Researcher: The target is a DUF3892 domain-containing protein from Algoriphagus, possibly just one domain of it, and the binder is a nanobody.

Target sequence: MKRLRILCSKKLPKGTFEGDITHIGGVNGTGEKWNISVREAVEGINSGVFEFFVVEQFEEINVKVTGDIEKSLTALGQGYLHNLLLDLPDCP

Starting nanobody: QLQLVESGGGLVQAGGSMRLSCAASGSGTIYWAGWHRQAPGKQRELVAAIDDDRTSYDDSVKGRFTISRDNTKNTVYLQMNSLKVEDTAVYYCARGVDDDPSRFYWGQGTQVTVSS

Computed backbone of the complex, before any changes:
Amino acid sequence: MKRLRILCSKKLPKGTFEGDITHIGGVNGTGEKWNISVREAVEGINSGVFEFFVVEQFEEINVKVTGDIEKSLTALGQGYLHNLLLDLPDCP
Amino acid sequence: QLQLVESGGGLVQAGGSMRLSCAASGSGTIYWAGWHRQAPGKQRELVAAIDDDRTSYDDSVKGRFTISRDNTKNTVYLQMNSLKVEDTAVYYCARGVDDDPSRFYWGQGTQVTVSS
């Protein structure tokens, strides 16, 4: 299982689902940008192929799959009140 | 592009052994390799995986199957010992490249049939 850092997220436009994340992205081992859908990320996590993390204050925070009907990605920082994926820069 | 070719499957009696191979052609650094299997009417399941640091196995094959790799041949192997009828499935290799989850590739699969 390979741990991959998420550096950016793409969110739904304001006026639909505030805080909904549609894609995540990062930089691969050759320095190229990657971008995948949340559905692809959920499939990789649930099949045991990938782990994802974000960094808050020098700590790695694991990304988890949440939800039942519509699966989503969550990285809860200190206090368990805010999904850190929402704070990432927009993916280009 | 990375292309994966599985080989080594076929028919084997229960209790027997078989070695699957997954050769890769193309460019990129493979960071993760695994074997999955799919029996008729079942979902595809991860059987074994290897990365730079460790191997892991599904409980149903632990102690019987061994994943390994030969980086000089860009090939990953699955050694299957003490085969059981329930191991019958199409076996797929998979590889992740360049620490990039969008560069994940599947082979076309090789049939393994274990007869009683």

Where do they meet?

Modeller: Every structure and binding change here is a computational prediction, not an observation. Numbering runs sequentially along each chain, without an antibody scheme. The site combines the target's hydrophobic L4, W34, I36, V49, F50 and F52 with polar residues such as K2 and N28. The binder reaches it mainly through CDR3, with help from CDR1. Each mutant is compared with the reference, the best design so far.

Researcher: In the binder's CDR3, D100 hydrogen-bonds to target N28 and rests against W34, while S102 grazes target W34, N35 and I36. Will the target be bound less tightly after D100->E/S102->D?

Modeller: Yes, far less tightly by prediction, and no reliable pose emerges. The longer glutamate may misplace the hydrogen-bonding group, or the added charge may suit the hydrophobic patch poorly.

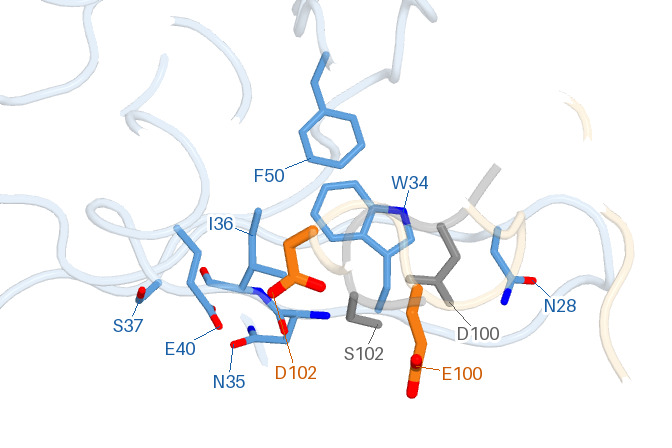
D100->E/S102->D laid onto the earlier pose, with old side chains gray, new ones orange and target residues, including N28, W34 and I36, blue. These views use one predicted model apiece and draw its polar contacts as dashes; the text counts only contacts that most of the models share.

Researcher: The binder's Y31, in CDR1, lies against target K2. Where does Y31->R/D100->G stand relative to the reference?

Modeller: Far behind in predicted binding, with no dependable pose. Glycine cannot make the side-chain hydrogen bond to target N28, and arginine might repel K2.

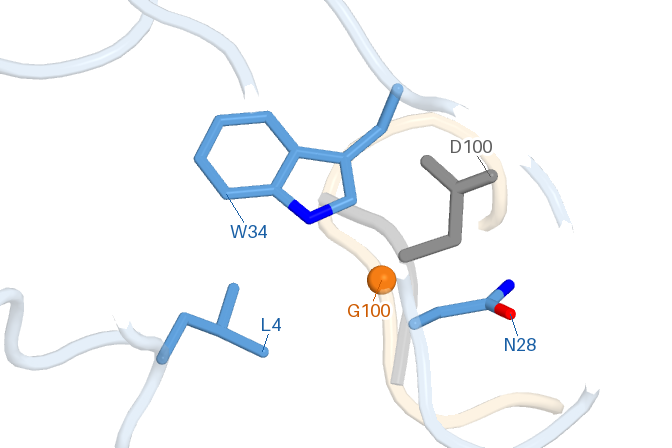
D100->G beside target L4, N28 and W34.

Researcher: In CDR3, D99 forms a salt bridge with target K2, and F104 covers target V49 and F50. Does D99->P/F104->L give better affinity?

Modeller: No, much poorer computed affinity, and the placement is uncertain. Proline removes the charge and constrains the loop, while leucine offers less surface than phenylalanine. Either could be costly.

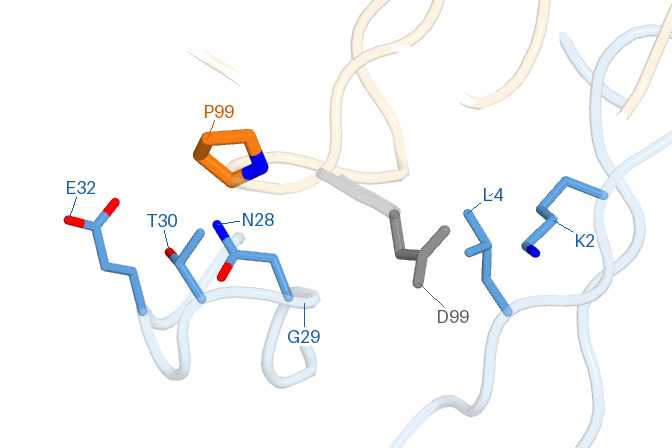
D99->P laid onto the earlier pose, near target K2, L4 and N28.

Researcher: The binder's D98 makes a backbone hydrogen bond with target G29 and touches T30. Will the target be bound less tightly after D98->Y/D100->L?

Modeller: Yes, predicted binding is far weaker, without a trustworthy pose. Leucine is about the size of aspartate but cannot replace its hydrogen bond, though the bulky tyrosine may share the blame.

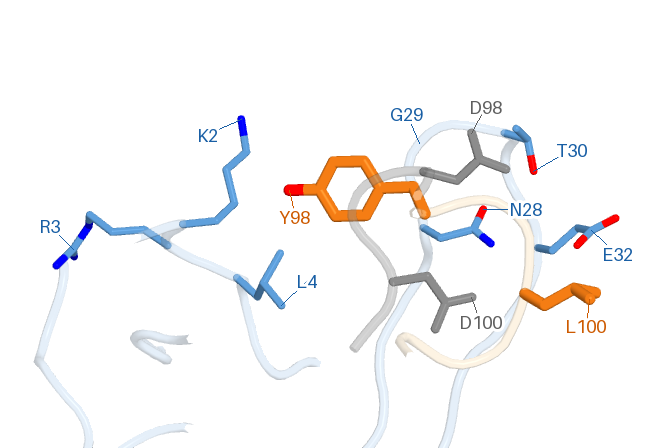
D98->Y/D100->L laid onto the earlier pose, near target N28, G29 and T30.

Researcher: Neither G96 nor R103 in CDR3 keeps steady contact with the target. Where does G96->L/R103->K stand?

Modeller: Far ahead in predicted binding, so it becomes the reference. L96 nestles against target K2, V49 and F50, and K103 forms a salt bridge with target E32. Target K2 trades its contact with binder Y31 for a salt bridge with binder D51. Filling space beside the hydrophobic patch and pairing charges could both help, apparently outweighing the new closeness of binder D100 to the like-charged E32.

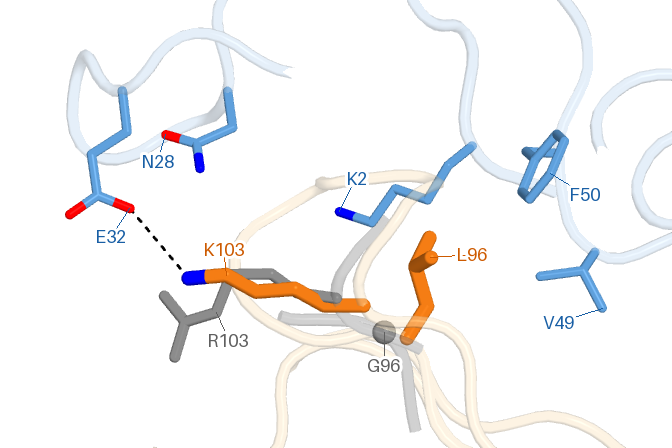
G96->L/R103->K with target K2, E32, V49 and F50.

Researcher: Binder D99 still pairs with target K2, and F104 still covers target V49 and F50. Does D99->S/F104->L improve on this reference's affinity?

Modeller: No, modelled affinity is much poorer. S99 only skims target K2, L4 and N28, and L104 keeps target V49 but loses F50. Binder D98 also lets go of target G29 and T30, and binder D100 loses its packing against N28, suggesting a wider loosening of the loop.

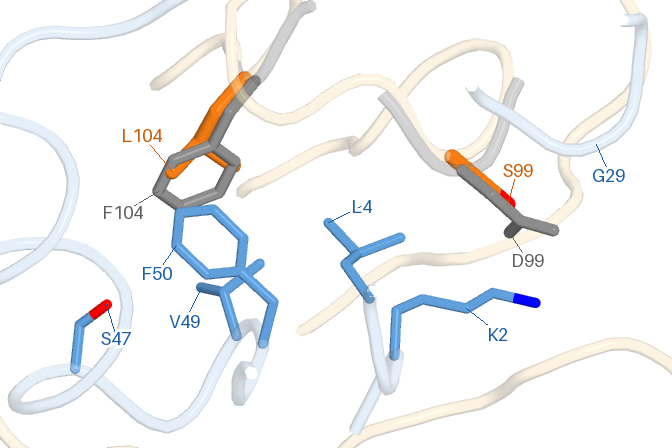
D99->S/F104->L with target K2, L4, V49 and F50.

Researcher: D98->H/F104->H changes the binder residues that meet target G29 and T30, and V49 and F50, respectively. Will the target be bound less tightly?

Modeller: Yes, far less tightly in the prediction, and in a different pose. H98 now hydrogen-bonds to target E59 and the E60 backbone and touches I61 and Q78, while H104 finds no lasting partner. Histidine may be too polar to hold the hydrophobic patch as phenylalanine does.

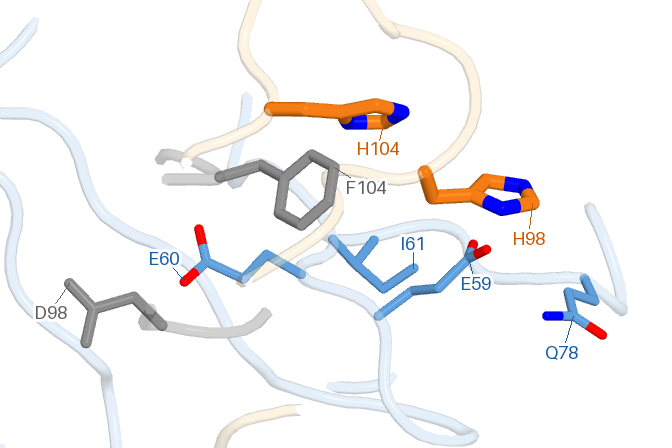
D98->H/F104->H with the old binder laid onto the new pose, near target E59, E60, I61 and Q78.

Researcher: D51 in CDR2 pairs with target K2, and binder D100 sits against target N28 and W34. How does D51->Y/D100->Y compare with the reference?

Modeller: It is predicted to fall far behind, with no settled pose. Large rings may not fit where the short acids make polar contacts.

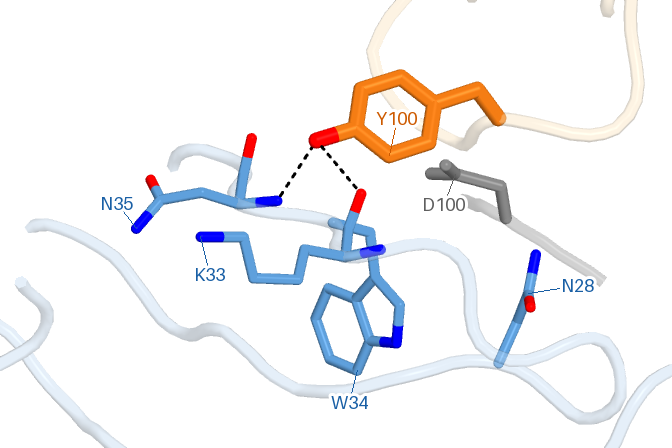
D100->Y beside target N28, K33, W34 and N35.

Researcher: D99->F/D100->S replaces the binder's acids facing target K2 and N28. Does it give better affinity?

Modeller: No, expected affinity is far poorer, and the pose is too uncertain to read. Phenylalanine cannot form the salt bridge, and serine may be too short to reach target N28.

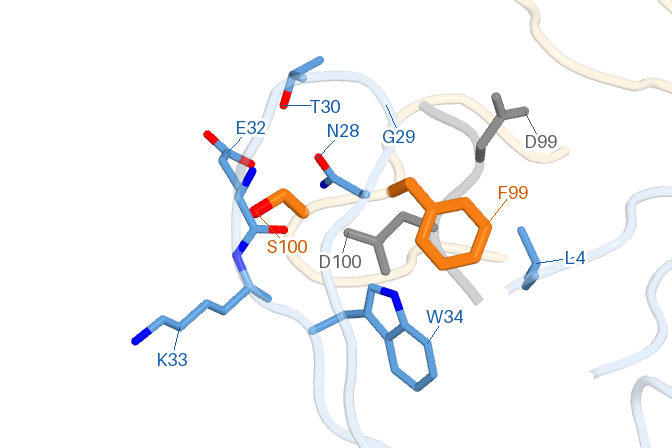
D99->F/D100->S laid onto the earlier pose, near target L4, N28 and W34.

Researcher: In the reference, Y31 in CDR1 and R54 in CDR2 have no stable target contact. Will the target be bound less tightly after Y31->T/R54->G?

Modeller: No, more tightly by prediction, and this becomes the reference. T31 just brushes target K2, G54 makes no steady contact, and binder D51 loses its salt bridge to K2. These contacts do not explain the gain.

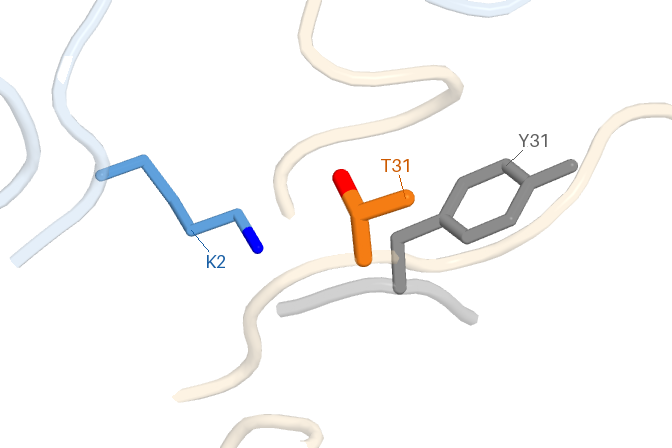
Y31->T beside target K2.

Researcher: Binder D99 retains its salt bridge to target K2, and S102 lightly touches target W34, N35 and I36. Where does D99->L/S102->T stand?

Modeller: Far behind the reference in computed binding. L99 leans on target K2 and L4, T102 keeps the same light contacts, and binder D51 regains its salt bridge. Hydrophobic packing may be a poor substitute for aspartate here, or the branched threonine may strain the loop.

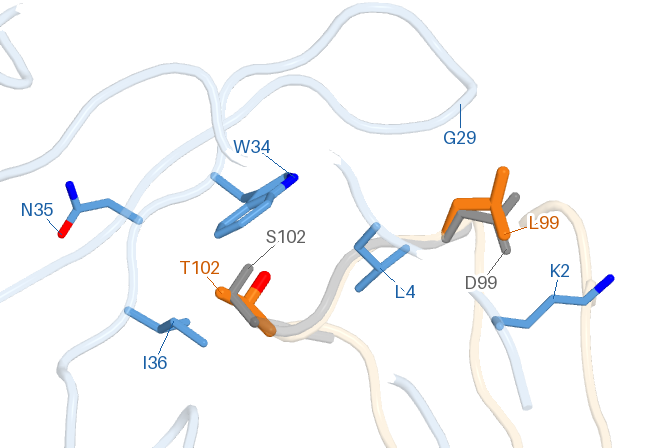
D99->L/S102->T with target K2, L4, W34 and I36.

Researcher: T31->L/D99->E alters both a glancing contact and the salt bridge with target K2. Does it give better affinity?

Modeller: No, poorer predicted affinity. L31 still only grazes K2, and E99 skims target K2, L4, N28, G29 and W34 without a salt bridge. The charge is preserved, so side-chain length may matter, although the leucine could also contribute.

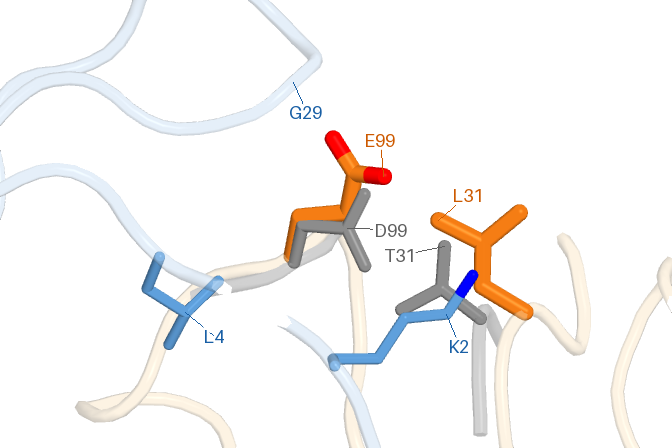
T31->L/D99->E with target K2, L4 and G29.

Researcher: In CDR1, T31 brushes target K2, and W32 rests on target K2 and V49. Will the target be bound less tightly after T31->S/W32->I?

Modeller: No, modelled binding is tighter, making this the reference. S31 sits against target K2, and I32 against M1, K2 and V49. Binder L46, L96 and F104 gain contacts with target V49, L4 and S47, respectively. Smaller CDR1 side chains may let the surfaces settle closer. The gain comes even though binder D99 loses its salt bridge.

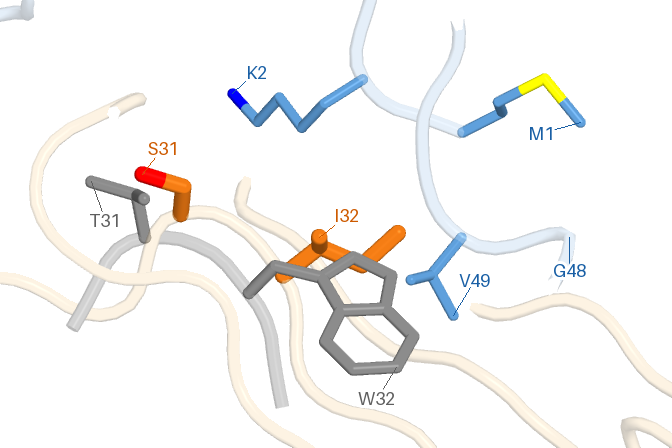
T31->S/W32->I with target M1, K2, G48 and V49.

Researcher: Binder D51 now simply touches target K2, while D98 holds target G29 and T30. Where does D51->Y/D98->Q stand?

Modeller: Behind the reference in predicted binding. Q98 preserves the backbone hydrogen bond and packing, Y51 touches target M1 and hydrogen-bonds to its backbone, and binder D99 pairs with K2 again. However, binder S31, I32 and L46 lose target K2, M1 and V49, respectively, so the tyrosine may be wedging that side away.

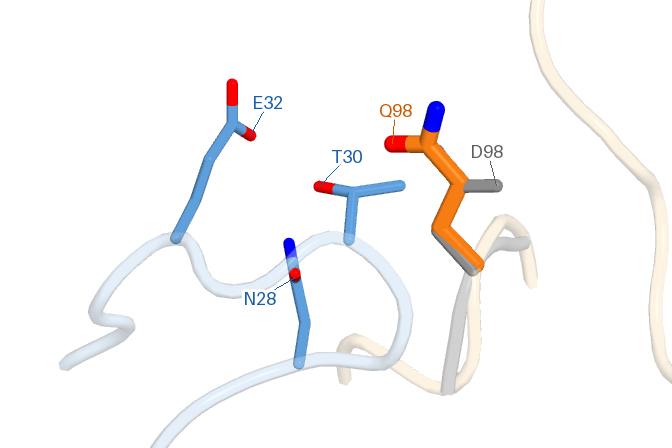
D98->Q beside target N28, T30 and E32.

Researcher: Binder D100 still hydrogen-bonds to target N28, and its neighbour P101 sits among target L4, W34, I36, F50 and F52. Does D100->S/P101->G give better affinity?

Modeller: No, far poorer computed affinity, with no credible pose. Glycine removes the ring that fills the hydrophobic patch and stiffens the loop, probably compounding the loss of the aspartate.

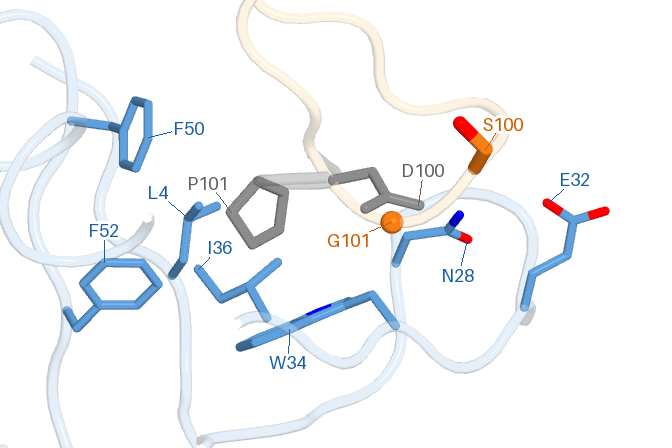
D100->S/P101->G laid onto the earlier pose, near target N28, W34, I36, F50 and F52.

Researcher: Binder I32 contacts target M1, K2 and V49, and F104 contacts target S47, V49 and F50. Will the target be bound less tightly after I32->L/F104->Y?

Modeller: Yes, much less tightly, according to the prediction. L32 loses target V49, and Y104 loses S47. The binder's framework H36 loses its hydrogen bond to the S47 backbone, and binder S31 and L96 lose target K2 and L4, although the D99 salt bridge returns. Shifted branching or an added hydroxyl may be enough to upset a close fit.

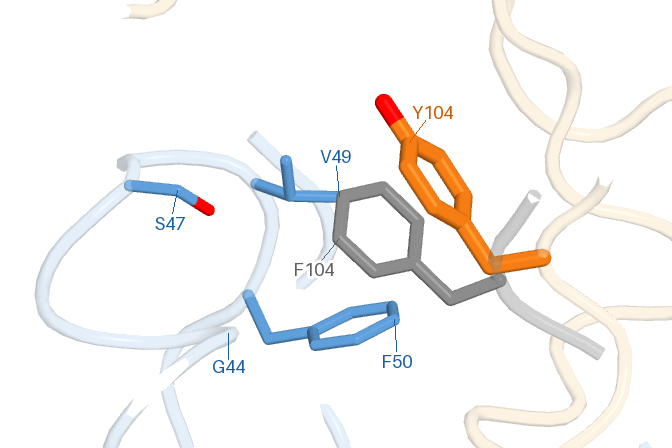
F104->Y beside target G44, S47, V49 and F50.

Researcher: Which design is best overall?

Modeller: The one carrying Y31->S/W32->I/R54->G/G96->L/R103->K. It is predicted to bind far better than the start, with a confidently modelled interface.

Its sequence: QLQLVESGGGLVQAGGSMRLSCAASGSGTISIAGWHRQAPGKQRELVAAIDDDGTSYDDSVKGRFTISRDNTKNTVYLQMNSLKVEDTAVYYCARLVDDDPSKFYWGQGTQVTVSS

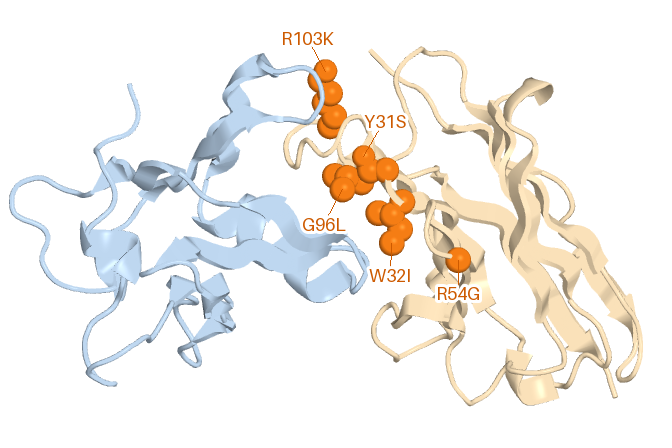
The final complex, with the target pale blue, the binder pale orange and side chains that differ from the start as orange spheres.

Researcher: What does this target want from a binder?

Modeller: The predictions favor a CDR3 that covers the target's hydrophobic patch with L96, P101 and F104. Around these, they favor binder D100 hydrogen-bonding to target N28, K103 pairing with target E32, and the backbone at binder position 98 meeting target G29. Aspartate is preferred at binder position 99, though the best design lacks its salt bridge. In CDR1, small S31 and branched, hydrophobic I32 suit the surface around target K2, while framework H36, L46 and W106 meet the target from S47 to V49.

The replacements come in pairs, so individual roles remain inferences. With that limit, the predictions argue against replacing the binder's acids at 98 to 100, removing P101, placing a bulky ring at 51, or making 104 smaller or more polar. They favor keeping close packing across the site over gaining a salt bridge to target K2 at its expense.